User: A tyrosine sits on a helix of the target, among hydrophobic side chains and near a glutamate and a lysine. The target is a bacterial KilA-N DNA-binding domain-containing protein, and the binder is a nanobody.

Target sequence: MNNIVKFEEVEKKIINLRKQKVIIDSDVAKLYGVETRDVNKAVKNNLDKFPVGYIYELTAGELDNLRGEFSTTKFSKTRALPKAFTEKGLYMLATIIKSKRAT

Starting nanobody: DVQLQESGGGLVQAGGSLRLSCAASGSVTFDLLAGWWRQAPGKEREFVARITVLIFIELADSVKGRFTISIDSAENTLALQMNRLKPEDTAVYYCFAEDGGDYWGQGTQVTVSS

Backbone model:
């Protein structure tokens, strides 16, 4: 099933980080119907395809600001800081995922 | 072999609306990059709107607030809703998809009379 969310739901997942529009790894996973660990594994296995500016790891301060802005505790239990994908980073990720399925 | 087919163009009065549609066939999808470009007589083809990875929307400044781009993945269609049309929006509108290659539609004429 191609479970593509509506654009109004997608816009709620886009955040501003360091003056760029990004989407965090857990939301990327939800949009693609995979687990967050699968997203991160794809990045790890293809690090050379993600130059500076494609992916940001949030600082603890940035995460605290997001928690206050969204009034959520979804990050309170984890020690790992989420990754955030720019448009270029997500395009590269999508290309990698699509290429993995092609043969 | 036509893999992108536009429809919905036509003649409309200034201030009016049109909805363009683009159907993709075969293995072509709008999942990586999809968008609309236009070309007026005597001008170069110019960017109108795109969606990248079903998430990031960009609109040309000249159409912001008036045009809306959308994808229906179940129907495999790309749409452009054009509101408050102006004579300078008159052009041939081309559907575009990047999905393992570049795919262009044949274009649909939009004419906005004053």
């Amino acid at each position: 099933m191609n479970n593509i969310v509506k654009f109004e739901e997608v816009e709620k997942k886009i955040i501003n980080l360091r003056k760029q529009k990004v989407i965090i790894d857990s939301d990327v996973a939800k949009l693609y119907g995979v687990e967050t660990r699968d997203v991160n594994k794809a990045v790890k296995n293809n690090l050379d395809k993600f130059p500076v500016g494609y992916i940001y790891e949030l600082t603890a301060g940035e995460l605290d600001n997001l928690r206050g802005e969204f009034s959520t505790t979804k990050f309170s239990k984890t020690r790992a800081l989420p990754k955030a994908f720019t448009e270029k980073g997500l395009y590269m990720l999508a290309t990698i995922i699509k290429s993995k399925r092609a043969t | 072999d036509v893999q992108l087919q536009e429809s919905g163009g036509g003649l409309v009065q200034a201030g009016g609306s049109l909805r363009l549609s683009c159907a993709a066939s075969g293995s072509v999808t709008f999942d990586l990059l999809a968008g609309w470009w236009r070309q007026a007589p005597g001008k170069e083809r110019e960017f109108v709107a795109r969606i990248t990875v079903l998430i990031f929307i960009e609109l040309a400044d000249s159409v912001k607030g008036r045009f809306t781009i959308s994808i229906d993945s179940a129907e495999n269609t790309l749409a452009l809703q054009m509101n408050r049309l102006k004579p300078e929006d008159t052009a041939v509108y081309y559907c575009f998809a990047e999905d393992g290659g570049d795919y262009w539609g044949q274009g649909t004429q939009v004419t906005v009379s004053s």

How do they meet?

Model: All structures and effects here are computed predictions, with no experimental confirmation. Numbering runs sequentially along each chain, without an antibody scheme.

That tyrosine, the target's Tyr91, takes a hydrogen bond from Glu98 in the binder's CDR3, while neighbouring Asp99 pairs with the target's Lys98. CDR2 covers a hydrophobic patch including the target's Phe7, Ile23 and Leu90, and CDR1 reaches the target's Ala94.

User: The first round tries V53F in CDR2. Does it raise, lower or preserve predicted binding?

Model: It lowers it. The binder's Val53 rests against the target's Leu90 and Tyr91, and with phenylalanine the complex cannot be placed reliably. The ring may be too large for the space.

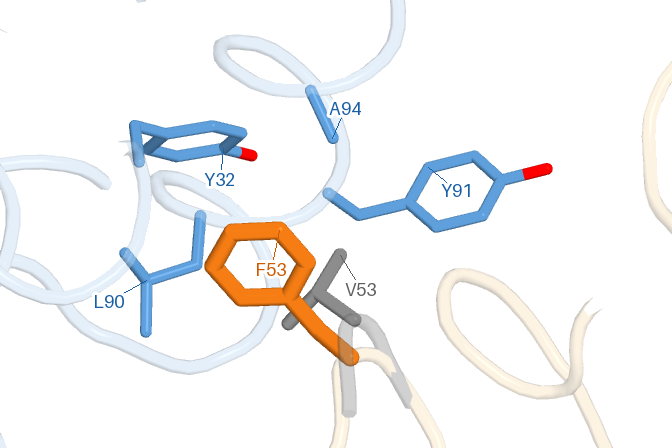
V53F beside the target's Tyr32, Leu90, Tyr91 and Ala94, with the old side chain gray, the new one orange and target residues blue. In every panel, a dashed line is a polar contact in that particular model; the text follows the consensus of the predictions, so the two can differ.

User: Would L32K in CDR1 change how the nanobody is expected to bind?

Model: Yes, it is expected to bind more weakly. The binder's Leu32 touches the target's Ala94, whereas lysine yields no dependable arrangement. A positive charge probably suits neither that nonpolar spot nor the target's nearby Lys98.

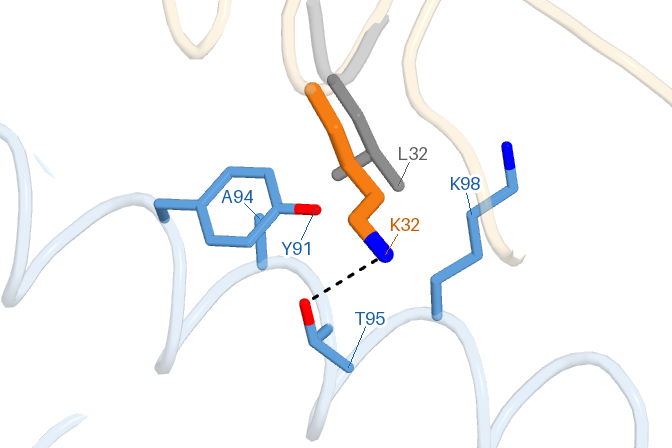
L32K with the target's Tyr91, Ala94, Thr95 and Lys98.

User: Should R50K in CDR2 count as a predicted gain in binding?

Model: No, it is predicted to be neutral. The binder's Arg50 only grazes the target's Glu87, and lysine keeps the charge without finding a consistent partner, so little seems to be lost. The starting design remains the current lead.

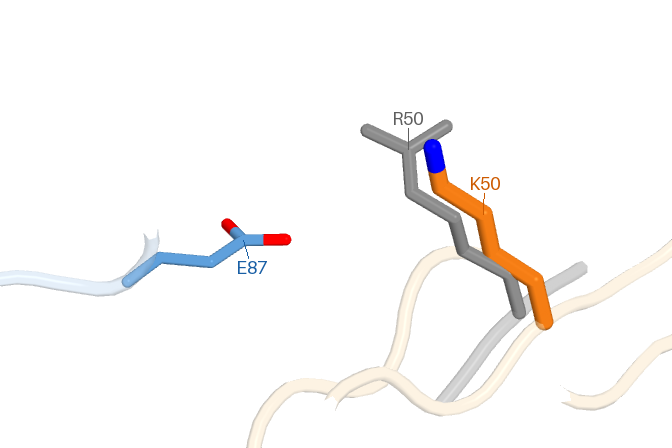
R50K near the target's Glu87.

User: Does I57F in CDR2 improve modelled recognition of the target?

Model: Yes, modelled recognition improves. Isoleucine reaches only the target's Phe7, while phenylalanine spreads across Val5, Lys6, Phe7 and Val10. The binder's framework residue Ile71 also gains contact with the target's Val5, including a hydrogen bond between backbones, and the binder's Leu54 meets the target's Leu31. The broad ring apparently helps seat the target's N-terminal stretch. I57F joins the current lead.

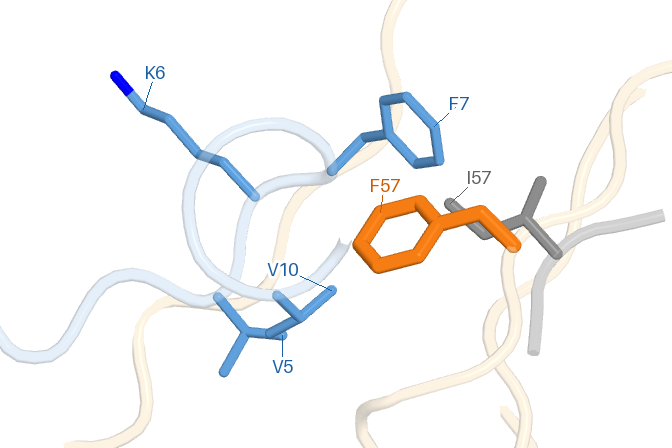
I57F with the target's Val5, Lys6, Phe7 and Val10.

User: Consider E98I in CDR3. Does predicted binding rise, fall or hold?

Model: It falls sharply. The binder's Glu98 hydrogen-bonds to the target's Tyr91, which an isoleucine side chain cannot do, and no credible complex emerges. That polar link may help fix the nanobody's position.

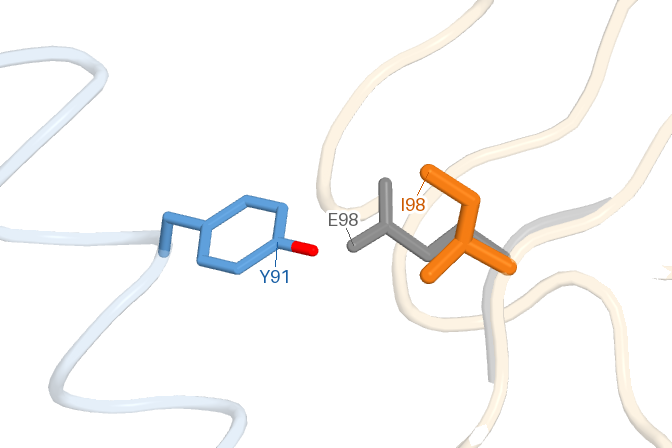
E98I beside the target's Tyr91.

User: Would V53I bind any differently from the current lead in the predictions?

Model: Yes, it is predicted to bind far more weakly. Isoleucine adds just one carbon to the valine lying against the target's Leu90 and Tyr91, yet the binder's placement becomes uncertain. This suggests very little spare room.

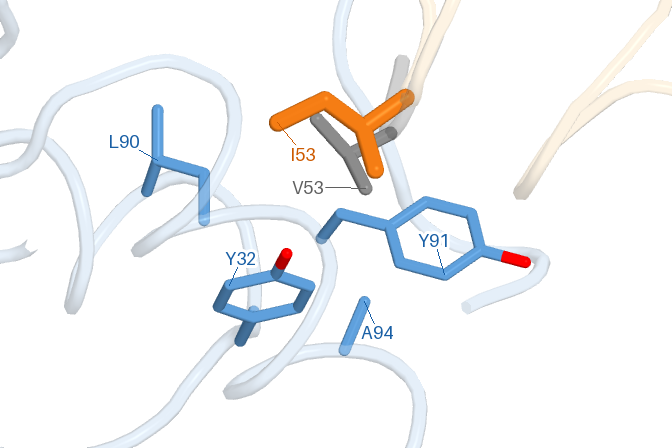
V53I among the target's Tyr32, Leu90, Tyr91 and Ala94.

User: Is L32Y a gain-of-binding replacement, as computed?

Model: No, it loses computed binding. In the current lead, the binder's Leu32 touches the target's Tyr91, Ala94 and Thr95, and tyrosine touches the same residues. The backbone of the binder's Val53 gains a hydrogen bond to the target's own Tyr32, while the binder's Leu54 leaves the target's Leu31. These contacts do not clearly explain the loss.

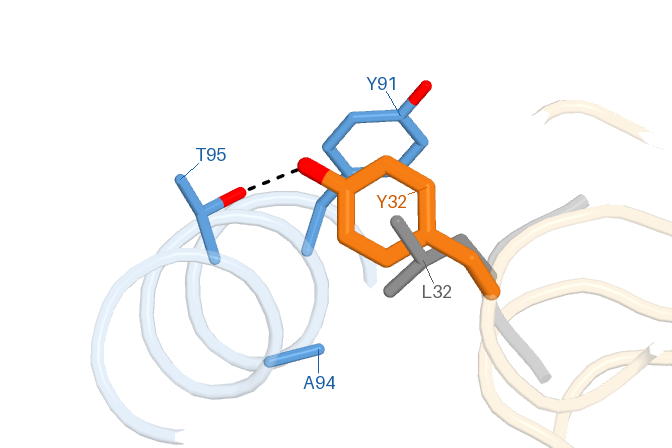
L32Y against the target's Tyr91, Ala94 and Thr95.

User: Does F57Y give better predicted recognition?

Model: No, predicted recognition becomes much worse. Tyrosine keeps the target's Phe7 and hydrogen-bonds to its Glu11, but gives up Val5, Lys6 and Val10. The binder's Ile71 and Leu54 also lose the contacts that came with phenylalanine, although its Phe56 picks up the target's Val22. The hydroxyl seems to draw the ring out of its hydrophobic seat, so a new hydrogen bond can cost more than it brings.

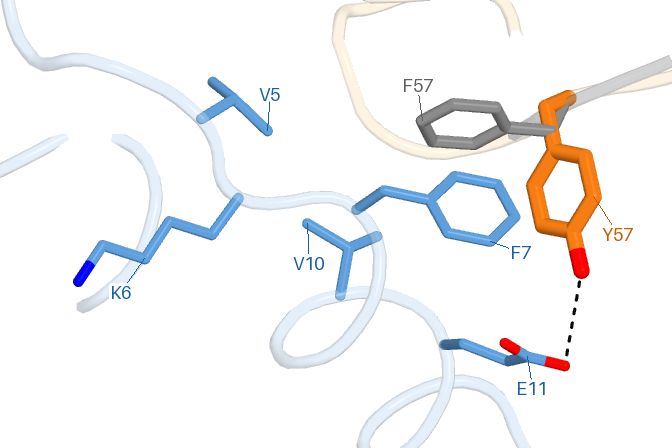
F57Y with the target's Val5, Lys6, Phe7, Val10 and Glu11.

User: Take V53L. Does it raise, lower or preserve expected binding?

Model: It lowers it greatly. Leucine branches farther from the backbone than valine, but again no trustworthy fit replaces the contacts with the target's Leu90 and Tyr91. Every larger side chain so far does worse here, pointing to size more than branching.

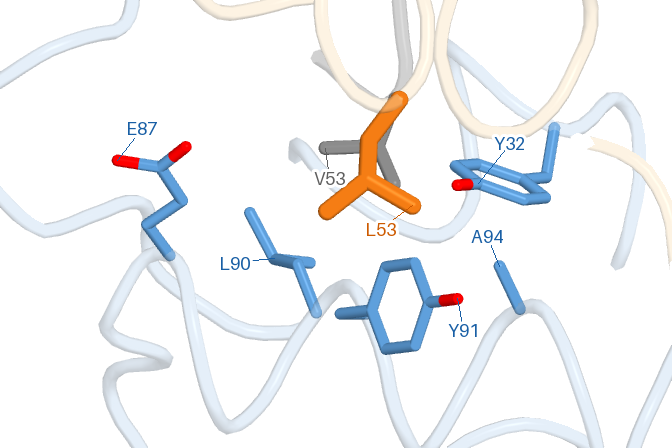
V53L near the target's Tyr32, Glu87, Leu90, Tyr91 and Ala94.

User: Would D99Y in CDR3 alter the predicted binding strength?

Model: Yes, the prediction is much weaker. The binder's Asp99 forms a salt bridge with the target's Lys98, which tyrosine merely brushes. The binder's Asp31 pairs with that lysine instead, but its Thr29 loses a hydrogen bond there and its Leu54 leaves the target's Leu31. The substitute pairing apparently cannot make up for these losses.

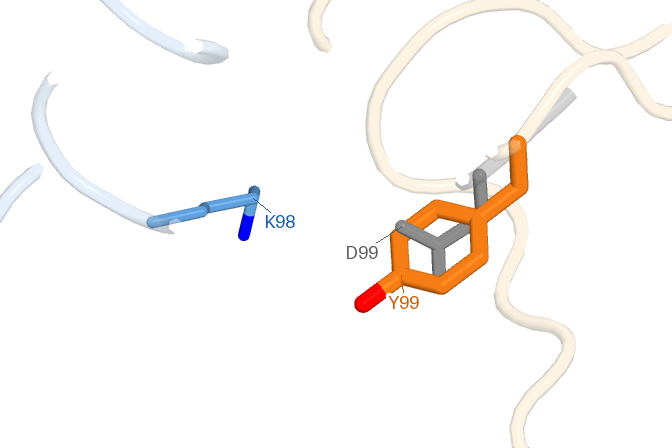
D99Y beside the target's Lys98.

User: Should L33I in CDR1 be considered a gain in modelled binding?

Model: Yes, it gains modelled binding. The binder's Leu33 hardly reaches the target's Tyr91, whereas isoleucine settles against it, though the binder's Thr52 loses its own contact with that tyrosine. The two side chains are isomers, so shape is the likely cause. The current lead now carries L33I+I57F.

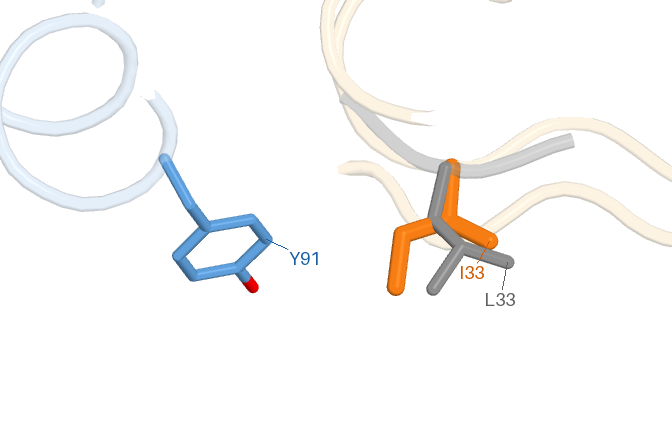
L33I beside the target's Tyr91.

User: Does F56W in CDR2 improve expected recognition?

Model: No, expected recognition worsens. The binder's Phe56 lies against the target's Lys21, Thr86, Glu87 and Leu90. Tryptophan keeps Lys21 and Glu87 and adds Ile14, but loses Thr86 and Leu90. The bigger ring probably sits less snugly, and a new contact between the binder's Leu32 and the target's Lys98 does not compensate.

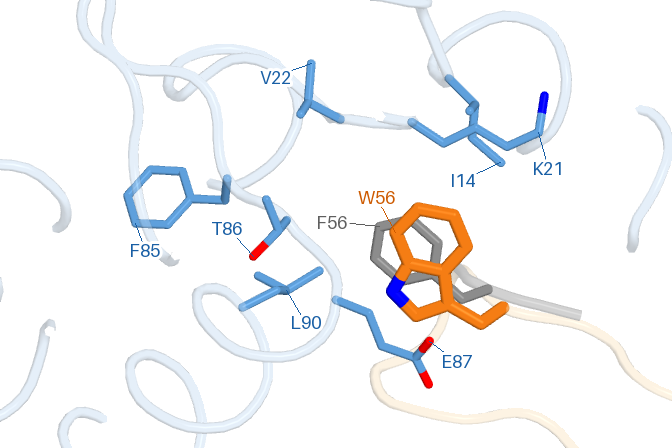
F56W with the target's Ile14, Lys21, Thr86, Glu87 and Leu90.

User: Consider I55F, also in CDR2. Does computed binding go up, go down or stay level?

Model: It goes down. The binder's Ile55 nestles among the target's Val10, Ile14, Ile23, Leu31 and Leu90. Phenylalanine retains most of these but trades Ile14 for Lys13. A branched aliphatic chain may match this hydrophobic cluster better than a flat ring.

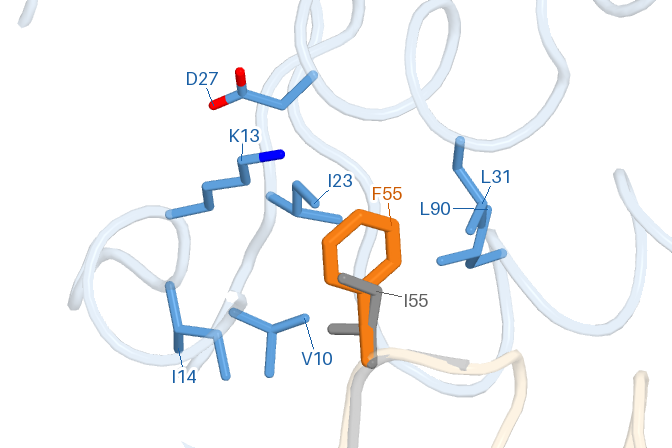
I55F among the target's Val10, Lys13, Ile14, Ile23, Leu31 and Leu90.

User: Would V53A be predicted to bind differently from the current lead?

Model: Yes, its predicted binding is far stronger. Alanine gives up valine's contact with the target's Tyr91 and keeps Leu90, while its backbone hydrogen-bonds to the target's Tyr32. The binder's Arg50 now forms a salt bridge with the target's Glu87, its Thr52 regains Tyr91 and its Leu32 reaches Lys98, although its Ile55 lets go of Val10 and Ile14.

A smaller side chain plausibly lets the loop settle closer, which fits the losses with phenylalanine, isoleucine and leucine. The current lead becomes L33I+V53A+I57F.

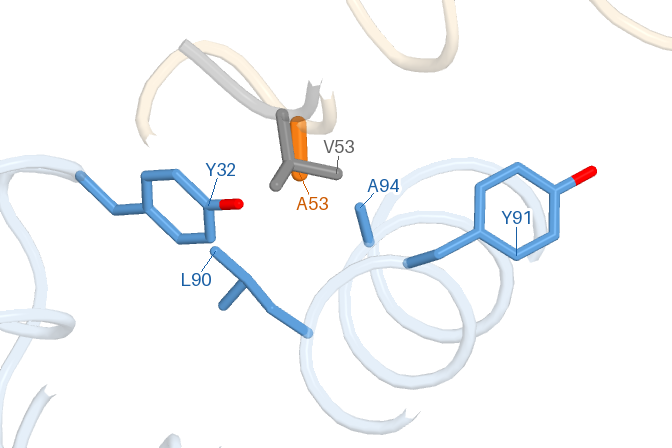
V53A with the target's Tyr32, Leu90, Tyr91 and Ala94.

User: Does F56L qualify as a predicted gain in binding?

Model: No, it loses a great deal of predicted binding. The binder's Phe56 now spans the target's Ile14, Lys21, Val22, Ile23, Thr86, Glu87 and Leu90, and leucine holds only Glu87 and Leu90. Leucine seems too small to bridge from the target's strands to its helix, while tryptophan seems too bulky.

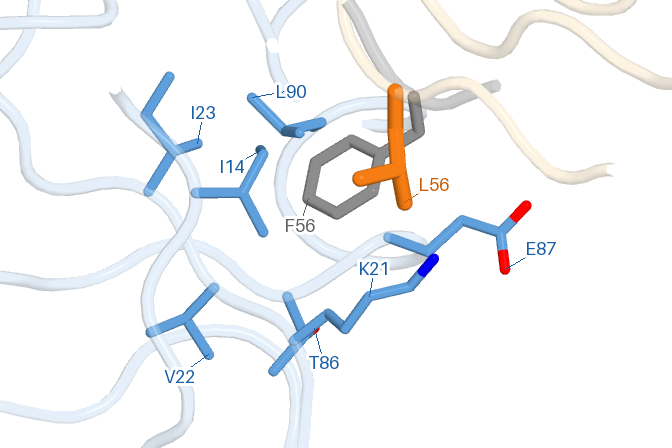
F56L with the target's Ile14, Lys21, Val22, Ile23, Thr86, Glu87 and Leu90.

User: Does F57I, restoring the original residue, improve computed recognition?

Model: No, computed recognition worsens. Coverage of the target's Val5, Lys6, Phe7 and Val10 shrinks to Phe7 alone. The binder's Leu54 and Ile71 both release the target's Val5, and the backbone hydrogen bond there disappears, although the binder's Ile55 recovers Val10. Phenylalanine thus still appears useful alongside the later replacements.

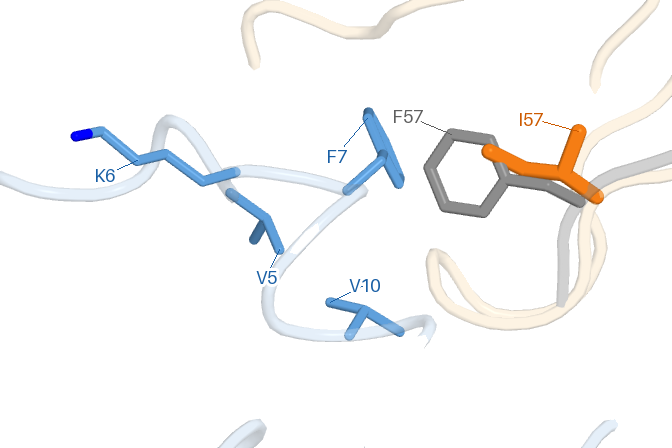
F57I near the target's Val5, Lys6, Phe7 and Val10.

User: Consider E98M. Does it raise, lower or preserve modelled binding?

Model: It lowers it steeply. Methionine touches the target's Tyr91 but lacks glutamate's hydrogen bond, and the binder's Leu32 loses the target's Thr95. As with isoleucine, a nonpolar side chain seems a poor substitute for the carboxylate.

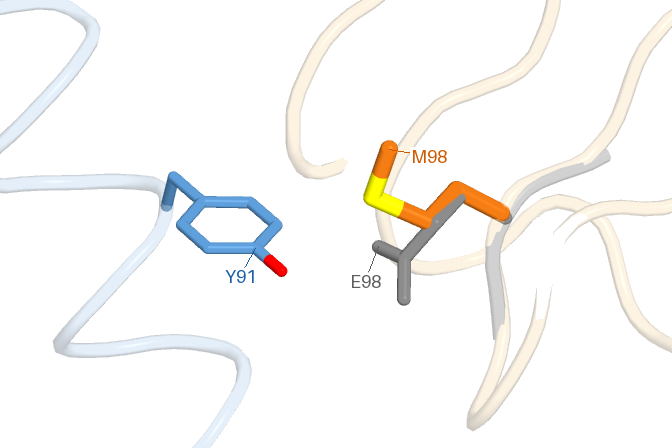
E98M beside the target's Tyr91.

User: Which design comes out best overall?

Model: L33I+V53A+I57F, which is predicted to bind far better than the start and has a confidently modelled interface.

Final nanobody: DVQLQESGGGLVQAGGSLRLSCAASGSVTFDLIAGWWRQAPGKEREFVARITALIFFELADSVKGRFTISIDSAENTLALQMNRLKPEDTAVYYCFAEDGGDYWGQGTQVTVSS

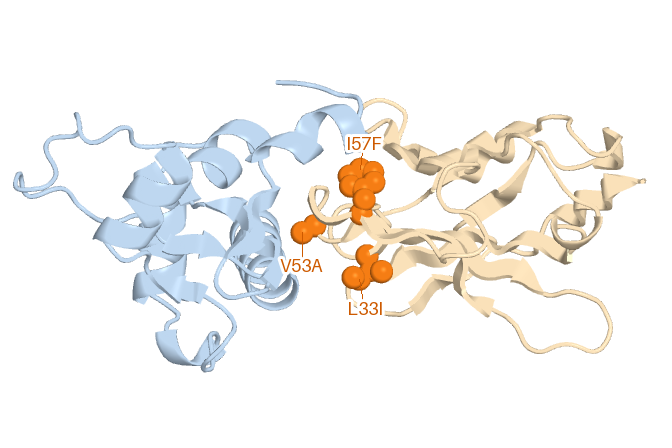
The final complex, with the target pale blue, the binder pale orange and side chains that differ from the start as orange spheres.

User: What does this target want from a binder?

Model: The predictions favor a closely fitted hydrophobic CDR2. That means a small alanine at binder position 53 beside the target's Leu90, isoleucine at 55 against Ile23 and Leu31, and phenylalanine at 56 between the target's strands and helix. Another phenylalanine at 57 covers the target's Val5 to Phe7 and Val10, with the binder's framework making backbone hydrogen bonds alongside. In CDR1, they favor leucine at 32 and isoleucine at 33 against the target's Tyr91.

They also favor acidic anchors in CDR3: the binder's Glu98 for the target's Tyr91, and its Asp99 for the target's Lys98. The binder's Thr52 and Arg50 engage the target's Glu87, though lysine at 50 is tested only before that salt bridge forms.

They disfavor extra bulk at binder position 53, lysine or tyrosine at 32, phenylalanine at 55, tryptophan or leucine at 56, tyrosine or isoleucine at 57, and trading either CDR3 acid for a hydrophobic or aromatic side chain.